# Substitutions in a minibinder against a molybdenum ABC transporter ATP-binding protein

The target was a molybdenum ABC transporter ATP-binding protein from Alphaproteobacteria.

Target sequence: MTDQTIAVAAVRFAAGEHIDDLLESVARAVGARGFRVAGYLQRETPDGPGCCGVTYLEDLAGGARTRLSQPLGAGARGCRLDPQALAEAACRLEATIGPRTDLVVLNRFGKAEADGHGFRDVIAAACELGVPVLTAVREPYRPVWNAFTDGLGALLSPEPAGVARWALDTVRARRSPRAA

Starting binder: MKREVSPGAYEELARLLEEAAAKRGVPIEGIPAMSADEIIAILESFGPTELQRRYLRRLRRALA

Here is the predicted structure of the unmutated complex.
Amino acid sequence: MTDQTIAVAAVRFAAGEHIDDLLESVARAVGARGFRVAGYLQRETPDGPGCCGVTYLEDLAGGARTRLSQPLGAGARGCRLDPQALAEAACRLEATIGPRTDLVVLNRFGKAEADGHGFRDVIAAACELGVPVLTAVREPYRPVWNAFTDGLGALLSPEPAGVARWALDTVRARRSPRAA
Amino acid sequence: MKREVSPGAYEELARLLEEAAAKRGVPIEGIPAMSADEIIAILESFGPTELQRRYLRRLRRALA
């Protein structure tokens, strides 16, 4: 067929599914084969007794973490995402991806993207470079994903083996030299 | 010979136009005779998303 294809996919998942473990396993499988994986995983860790959990973005290129959540006021209840931290992480990633990037993994396509921000520009930049993208979309944000991709993106079942196969087939197809 | 990669990008543009026209109920005839620039202009008139605009730029660059 044509060797000009868009490779933008999201794993659809429901509340309570462990999508971060799935994305990590796929990123590791791709990386273990020598491919360059950029992007972020989402991490949740306790911040200490009596505190809400902390959400981080972990950079796949070197493991550096950026705190994404911040506590609200004085109460030890609830955390909200820091939109500036997310925007900065997205800008850093957009500046980092290039033709040598084999796969971009993004922890989520959700509320920030529904609001017109988040990783939308990263995905668009990767598409222009021909770099495959894998992300995850919760069911309520599926219509936002559909509108953003307008038929160009794929929705994958949250099956680790199937997602890994998609990722590996896609990065291999892009990286394979034309008849040498 | 191995340096000719353009046919894939043109064929993808033609496919995108056929799909977009079909979705909108707009008949498009004569696509095989259209240039890439003509196809892109029509696709852009359909109000593409930012992702689609970036993809079109990549396809145009591949044909340059």

All structures and binding outcomes described here were computed, not measured.

## Round 1: Glu12Gln

Glu12, in the binder's first helix, had no steady target contact before it became glutamine. The substitution was predicted to improve binding greatly and gave the new running best. Gln12 lay against target Thr5 and Ile6 and hydrogen-bonded to the Ile6 backbone, while binder Tyr55 lost its bond to that backbone. A neutral amide, able to donate hydrogen bonds, probably suited this loop better than a carboxylate.

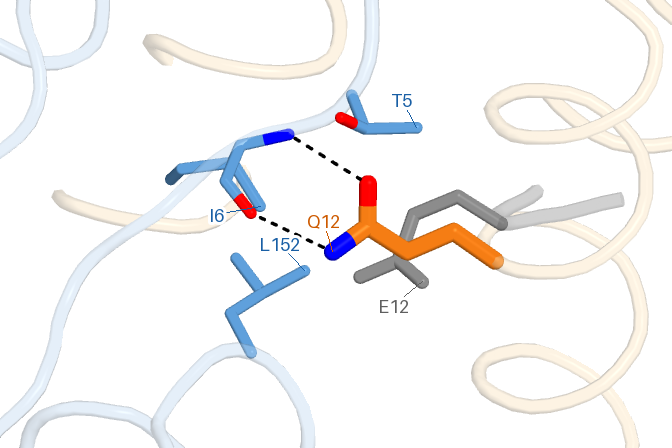
Glu12Gln with the old binder laid onto the new pose, showing the old side chain in gray, the new in orange, and target Thr5, Ile6 and Leu152 in blue. Here and below, any dashes link polar atoms that lie close in one sampled model; some don't hold up in repeat predictions, and the text doesn't count them.

## Round 2: Leu59His

Histidine replaced Leu59, which grazed target Gln4 from the binder's third helix. The variant ranked worse and was dropped. His59 hydrogen-bonded to Gln4, but binder Arg58 lost its contacts there and binder Leu51 lost target Ile6. The new polar contact may not have repaid the disturbance around it.

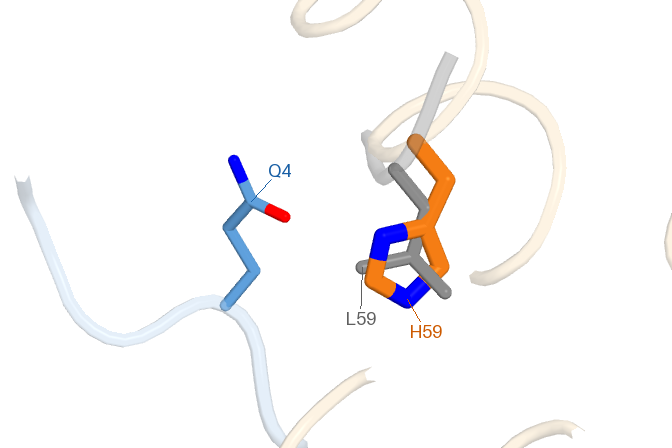
Leu59His beside target Gln4.

## Round 3: Val5Leu

Val5, a binder loop residue in marginal contact with target Gln4, became leucine. This design came out ahead in the prediction and became the running best. Leu5 rested against Gln4, and binder Arg58 gained a hydrogen bond to the backbone of target Thr5. The longer side chain probably reached the target more easily.

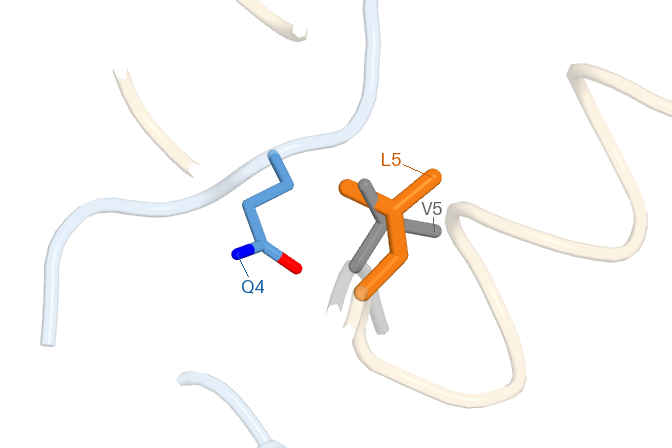
Val5Leu beside target Gln4.

## Round 4: Glu38Arg and Tyr55Ala

Arginine replaced Glu38, which had no steady target contact from the binder's second helix, and alanine replaced Tyr55, which met target Ile6 and Leu152 from the third. The pair ranked better and was carried forward. Arg38 made no steady contact either, while Ala55 kept both hydrophobic partners. Binder Ser6 gained contacts with target Met1, Asp3 and Gln4, although binder Leu5 lost its packing against Gln4. Removing the ring may have let the target's N-terminal loop settle, but this round did not separate the substitutions.

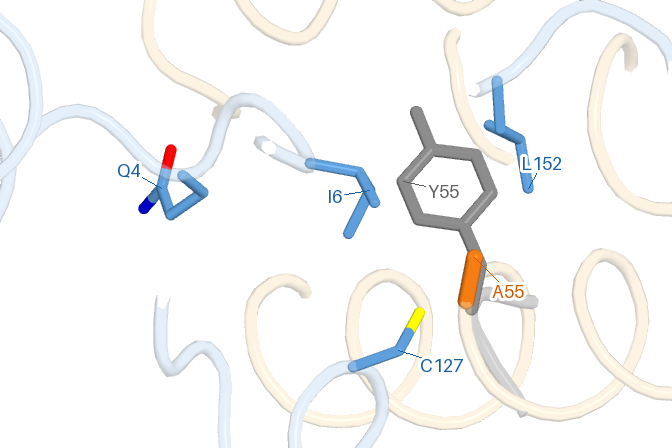
Tyr55Ala with target Gln4, Ile6, Cys127 and Leu152.

## Round 5: Glu4Trp and Glu19Asp

Binder Glu4, a loop residue brushing target Met1 and Gln4, became tryptophan, and first-helix Glu19, brushing target Gly151, became aspartate. The result was expected to be a much weaker binder and was discarded. Trp4 lay against target Asp169, Asp19 sat near target Asp150, and binder Ser6 lost contacts with target Met1 and Gln4. Repulsion between Asp19 and Asp150, a displaced loop, or both could have been responsible.

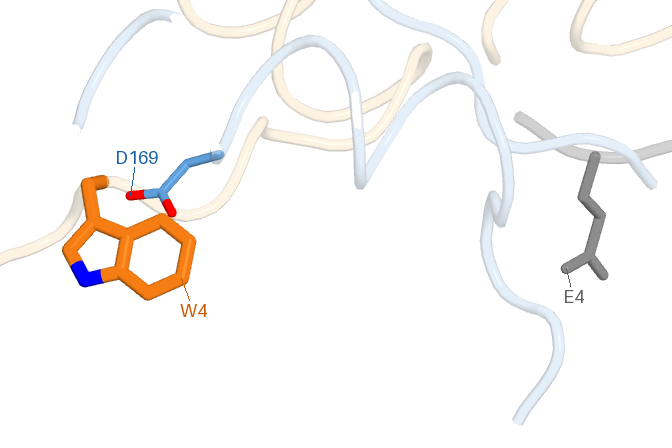
Glu4Trp beside target Asp169, with the old binder laid onto the new pose.

## Round 6: Gly8Tyr and Leu51Val

Tyrosine replaced binder Gly8, which skimmed target Asp3 and Thr5 from the first helix. Valine replaced third-helix Leu51, which nestled among target Ile123, Ala124, Cys127, Phe148, Thr149 and Leu152. The design ranked far worse and was not kept. It could not be placed reliably on the target, so its contacts offered no explanation. Valine may have underfilled the hydrophobic pocket, or tyrosine may have crowded the target's N-terminal loop.

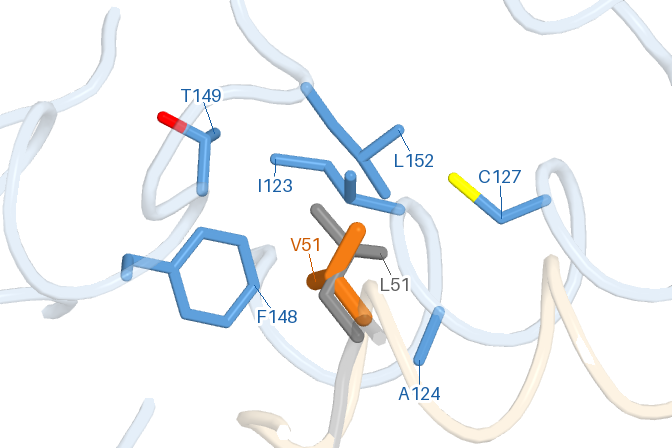
Leu51Val among target Ile123, Ala124, Cys127, Phe148, Thr149 and Leu152.

## Round 7: Arg54Leu

Arg54, in the binder's third helix, lay against target Ala124 and formed a salt bridge with target Glu128. Changing it to leucine was predicted to impair binding severely, so arginine stayed. Leu54 retained only Ala124, and binder Ser6 and Ala9 lost contacts with the target's N-terminal loop. Hydrophobic contact apparently could not replace the charge pair.

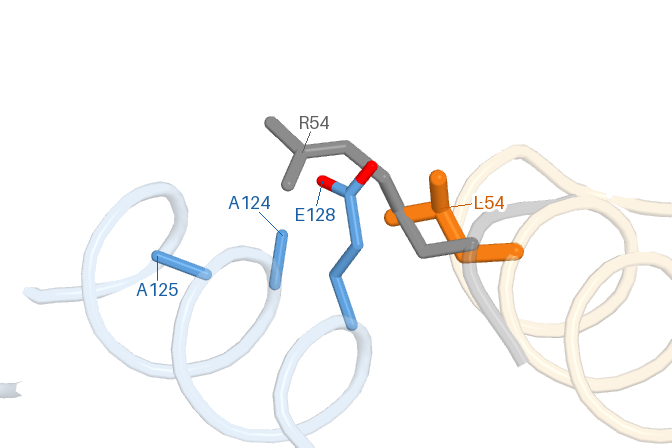
Arg54Leu with target Ala124, Ala125 and Glu128.

## Round 8: Ala33Glu

Glutamate replaced Ala33, a binder loop residue without steady target contact. The design ranked about the same, leaving the running best in place. Glu33 found no partner either, and its charge was probably too distant to matter.

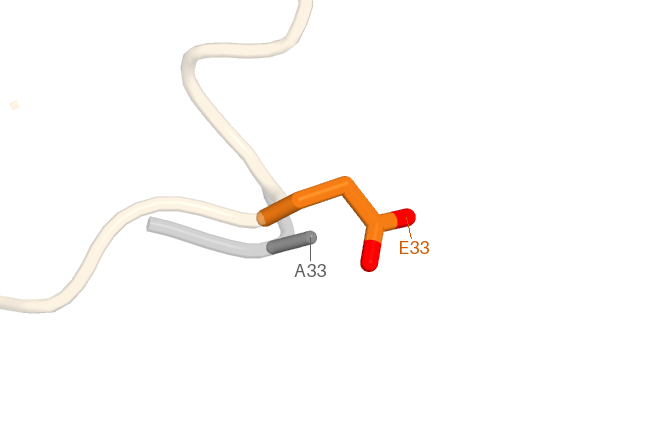
Ala33Glu, with no target residue close enough to draw.

## Round 9: Glu18Arg

Glu18, in the binder's first helix, made no lasting target contact and became arginine. Predicted binding was essentially unchanged, and the substitution was not kept. Arg18 also stayed off the interface, which likely explained why reversing the charge did so little.

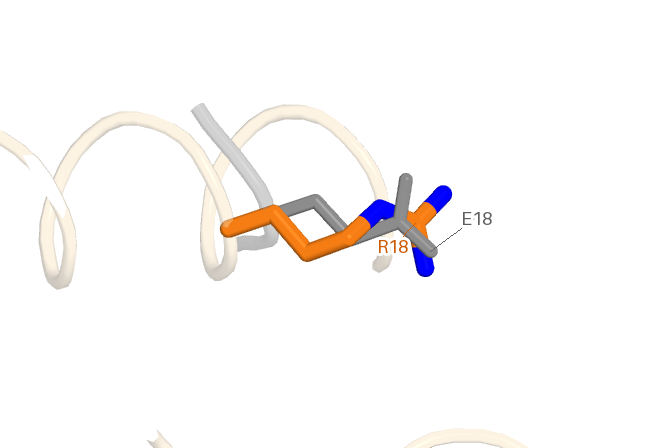
Glu18Arg, with no target residue near enough to show.

## Round 10: Leu5His and Arg58Gln

Binder Leu5, lightly touching target Met1 and Gln4 from its loop, became histidine, and third-helix Arg58, lying against target Glu128 and Gly130, became glutamine. The pair came out far behind in the prediction and was dropped. His5 had no steady contact, Gln58 kept both partners and added target Ile6, and binder Ser6 lost contacts. Losing positive charge near Glu128 or loosening the binder's loop could each have contributed.

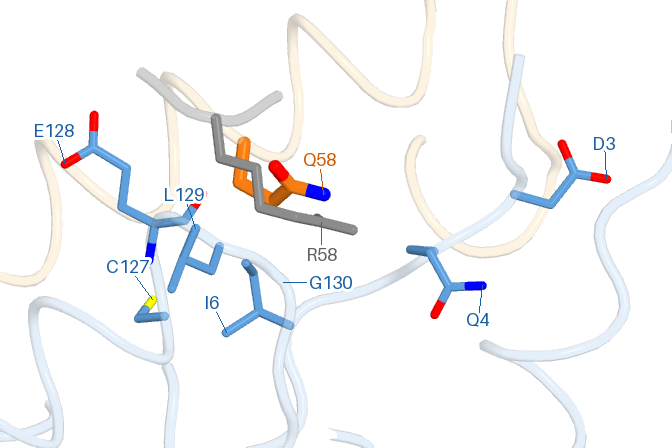
Arg58Gln with nearby target residues, including Ile6, Glu128 and Gly130.

## Round 11: Ala9Ser

Serine replaced Ala9 in the binder's first helix, where alanine sat against target Gln4 and hydrogen-bonded through its backbone to target Thr5. The variant ranked far worse, and alanine stayed. Ser9 hydrogen-bonded to the backbones of both residues, but the earlier packing disappeared and binder Ser6 lost contacts with target Met1 and Gln4. The hydroxyl probably rearranged a closely fitted junction.

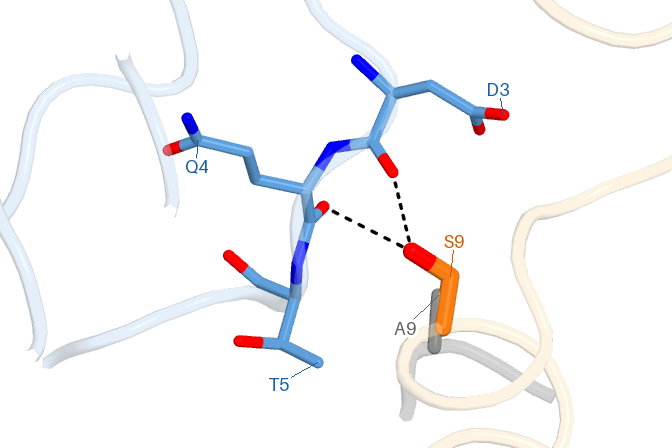
Ala9Ser with target Asp3, Gln4 and Thr5.

## Round 12: Leu16Lys and Arg61Lys

Lysine replaced two binder residues: first-helix Leu16, which rested on target Gly151, and third-helix Arg61, which formed a salt bridge with target Glu128 and hydrogen-bonded to its backbone. Together they were predicted to impair binding greatly and were rejected. No dependable arrangement of the complex emerged, leaving the cause uncertain. Charge may have been unwelcome at position 16, or lysine may have failed to reproduce arginine's hold on Glu128.

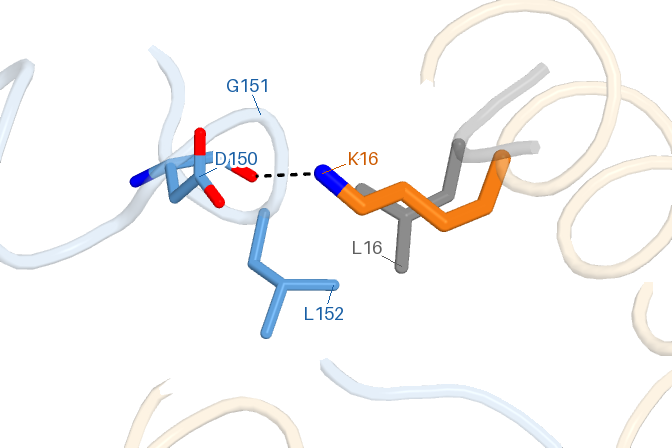
Leu16Lys with target Asp150, Gly151 and Leu152.

## Round 13: Arg54Ala and Arg57Pro

Arg54 and Arg57, both salt-bridged to target Glu128 from the binder's third helix, became alanine and proline, respectively. This was expected to be a far weaker binder, and the running best stood. Ala54 touched only target Ala124, and Pro57 had no steady contact. A new salt bridge between binder Glu50 and target Arg120 apparently did not offset the lost ones. Proline may also have distorted the helix.

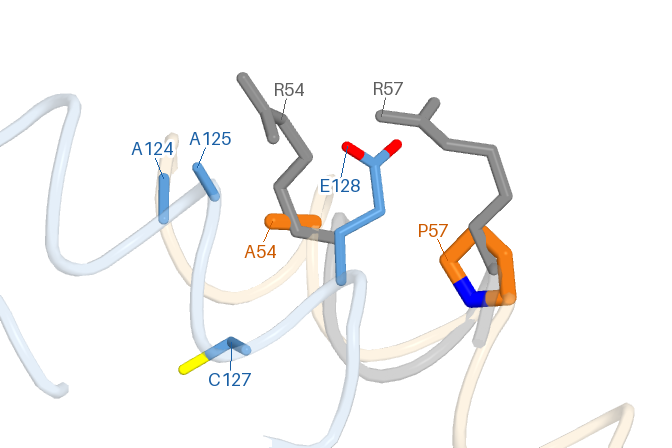
Arg54Ala and Arg57Pro with target Ala124, Ala125, Cys127 and Glu128.

## Round 14: Tyr10Arg and Leu59Trp

Binder Tyr10, a first-helix residue without steady target contact, became arginine, and Leu59, now resting against target Gln4, became tryptophan. The pair came out ahead in the prediction and became the running best. Arg10 stayed off the interface, while Trp59 hydrogen-bonded to the Gln4 backbone and lay against target Ile6. Binder Leu16 also gained target Leu152. The indole plausibly offered hydrophobic reach that histidine had lacked, although its effect was not isolated from Tyr10Arg.

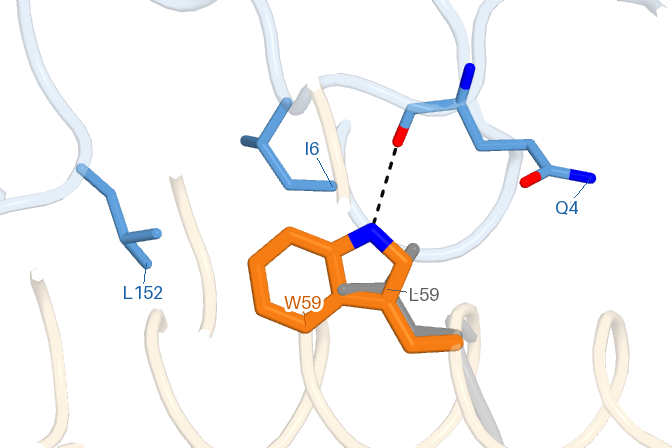
Leu59Trp with target Gln4, Ile6 and Leu152.

## Round 15: Ala55Tyr

Binder Ala55, touching target Ile6 and Leu152 from the third helix, was returned to tyrosine. The reversal ranked far worse and was discarded. Tyr55 kept those partners, added target Cys127 and hydrogen-bonded to the backbone of target Thr149. However, binder Leu16 lost target Gly151, and binder Thr49 lost target Asp150. Consistent with round 4, the ring probably made its contacts at the expense of the surrounding fit.

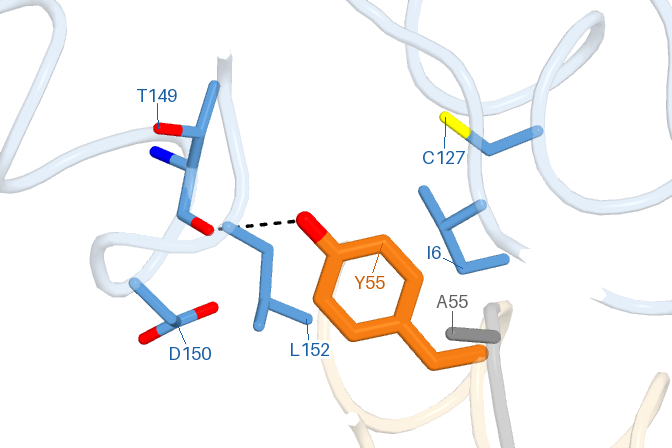
Ala55Tyr with target Ile6, Cys127, Thr149, Asp150 and Leu152.

## The final design

The overall best design came from round 14 and ranked far better than the start. It carried Val5Leu, Tyr10Arg, Glu12Gln, Glu38Arg, Tyr55Ala and Leu59Trp, and its interface was predicted with confidence.

Final binder: MKRELSPGAREQLARLLEEAAAKRGVPIEGIPAMSADRIIAILESFGPTELQRRALRRWRRALA

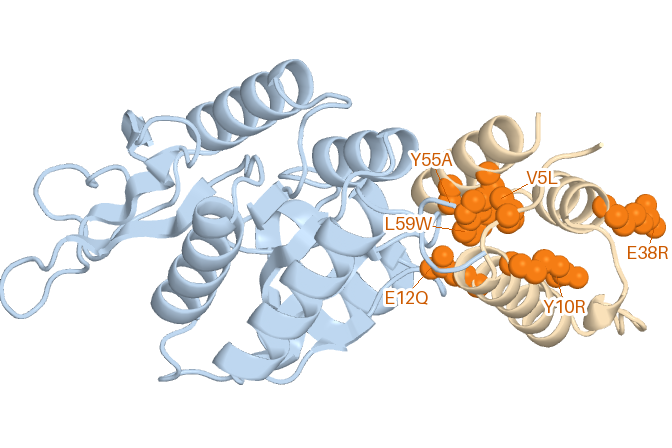
The final complex, with the target in pale blue, the binder in pale orange and side chains that differ from the start as orange spheres.

## What the predictions favored

The predictions favored a hydrophobic center, with binder Leu51 in the pocket around target Ile123, Cys127 and Phe148, and binder Leu16 over target Gly151 and Leu152. Beside it, they favored arginines at binder positions 54, 57, 58 and 61 around target Glu128, although only Arg54 was tested alone. Binder Lys23, Thr49 and Gln52 engaged target Asp150 but were never varied.

Along the target's N-terminal loop, the preferred binder had a neutral amide at 12, alanine at 9 and 55, and Ser6 positioned to hydrogen-bond. Leucine at 5 helped when introduced, and tryptophan at 59 was favored as part of a pair. Charge changes at 18 and 33, off the interface, made little difference.

The predictions argued against removing the binder's charge at 54, or placing serine at 9, tyrosine at 55 or histidine at 59, even though those three side chains made new hydrogen bonds. Less certainly, paired substitutions argued against bulky rings at 4 and 8, charge at 16, a shorter side chain at 51, proline in the third helix and an acidic group close to target Asp150.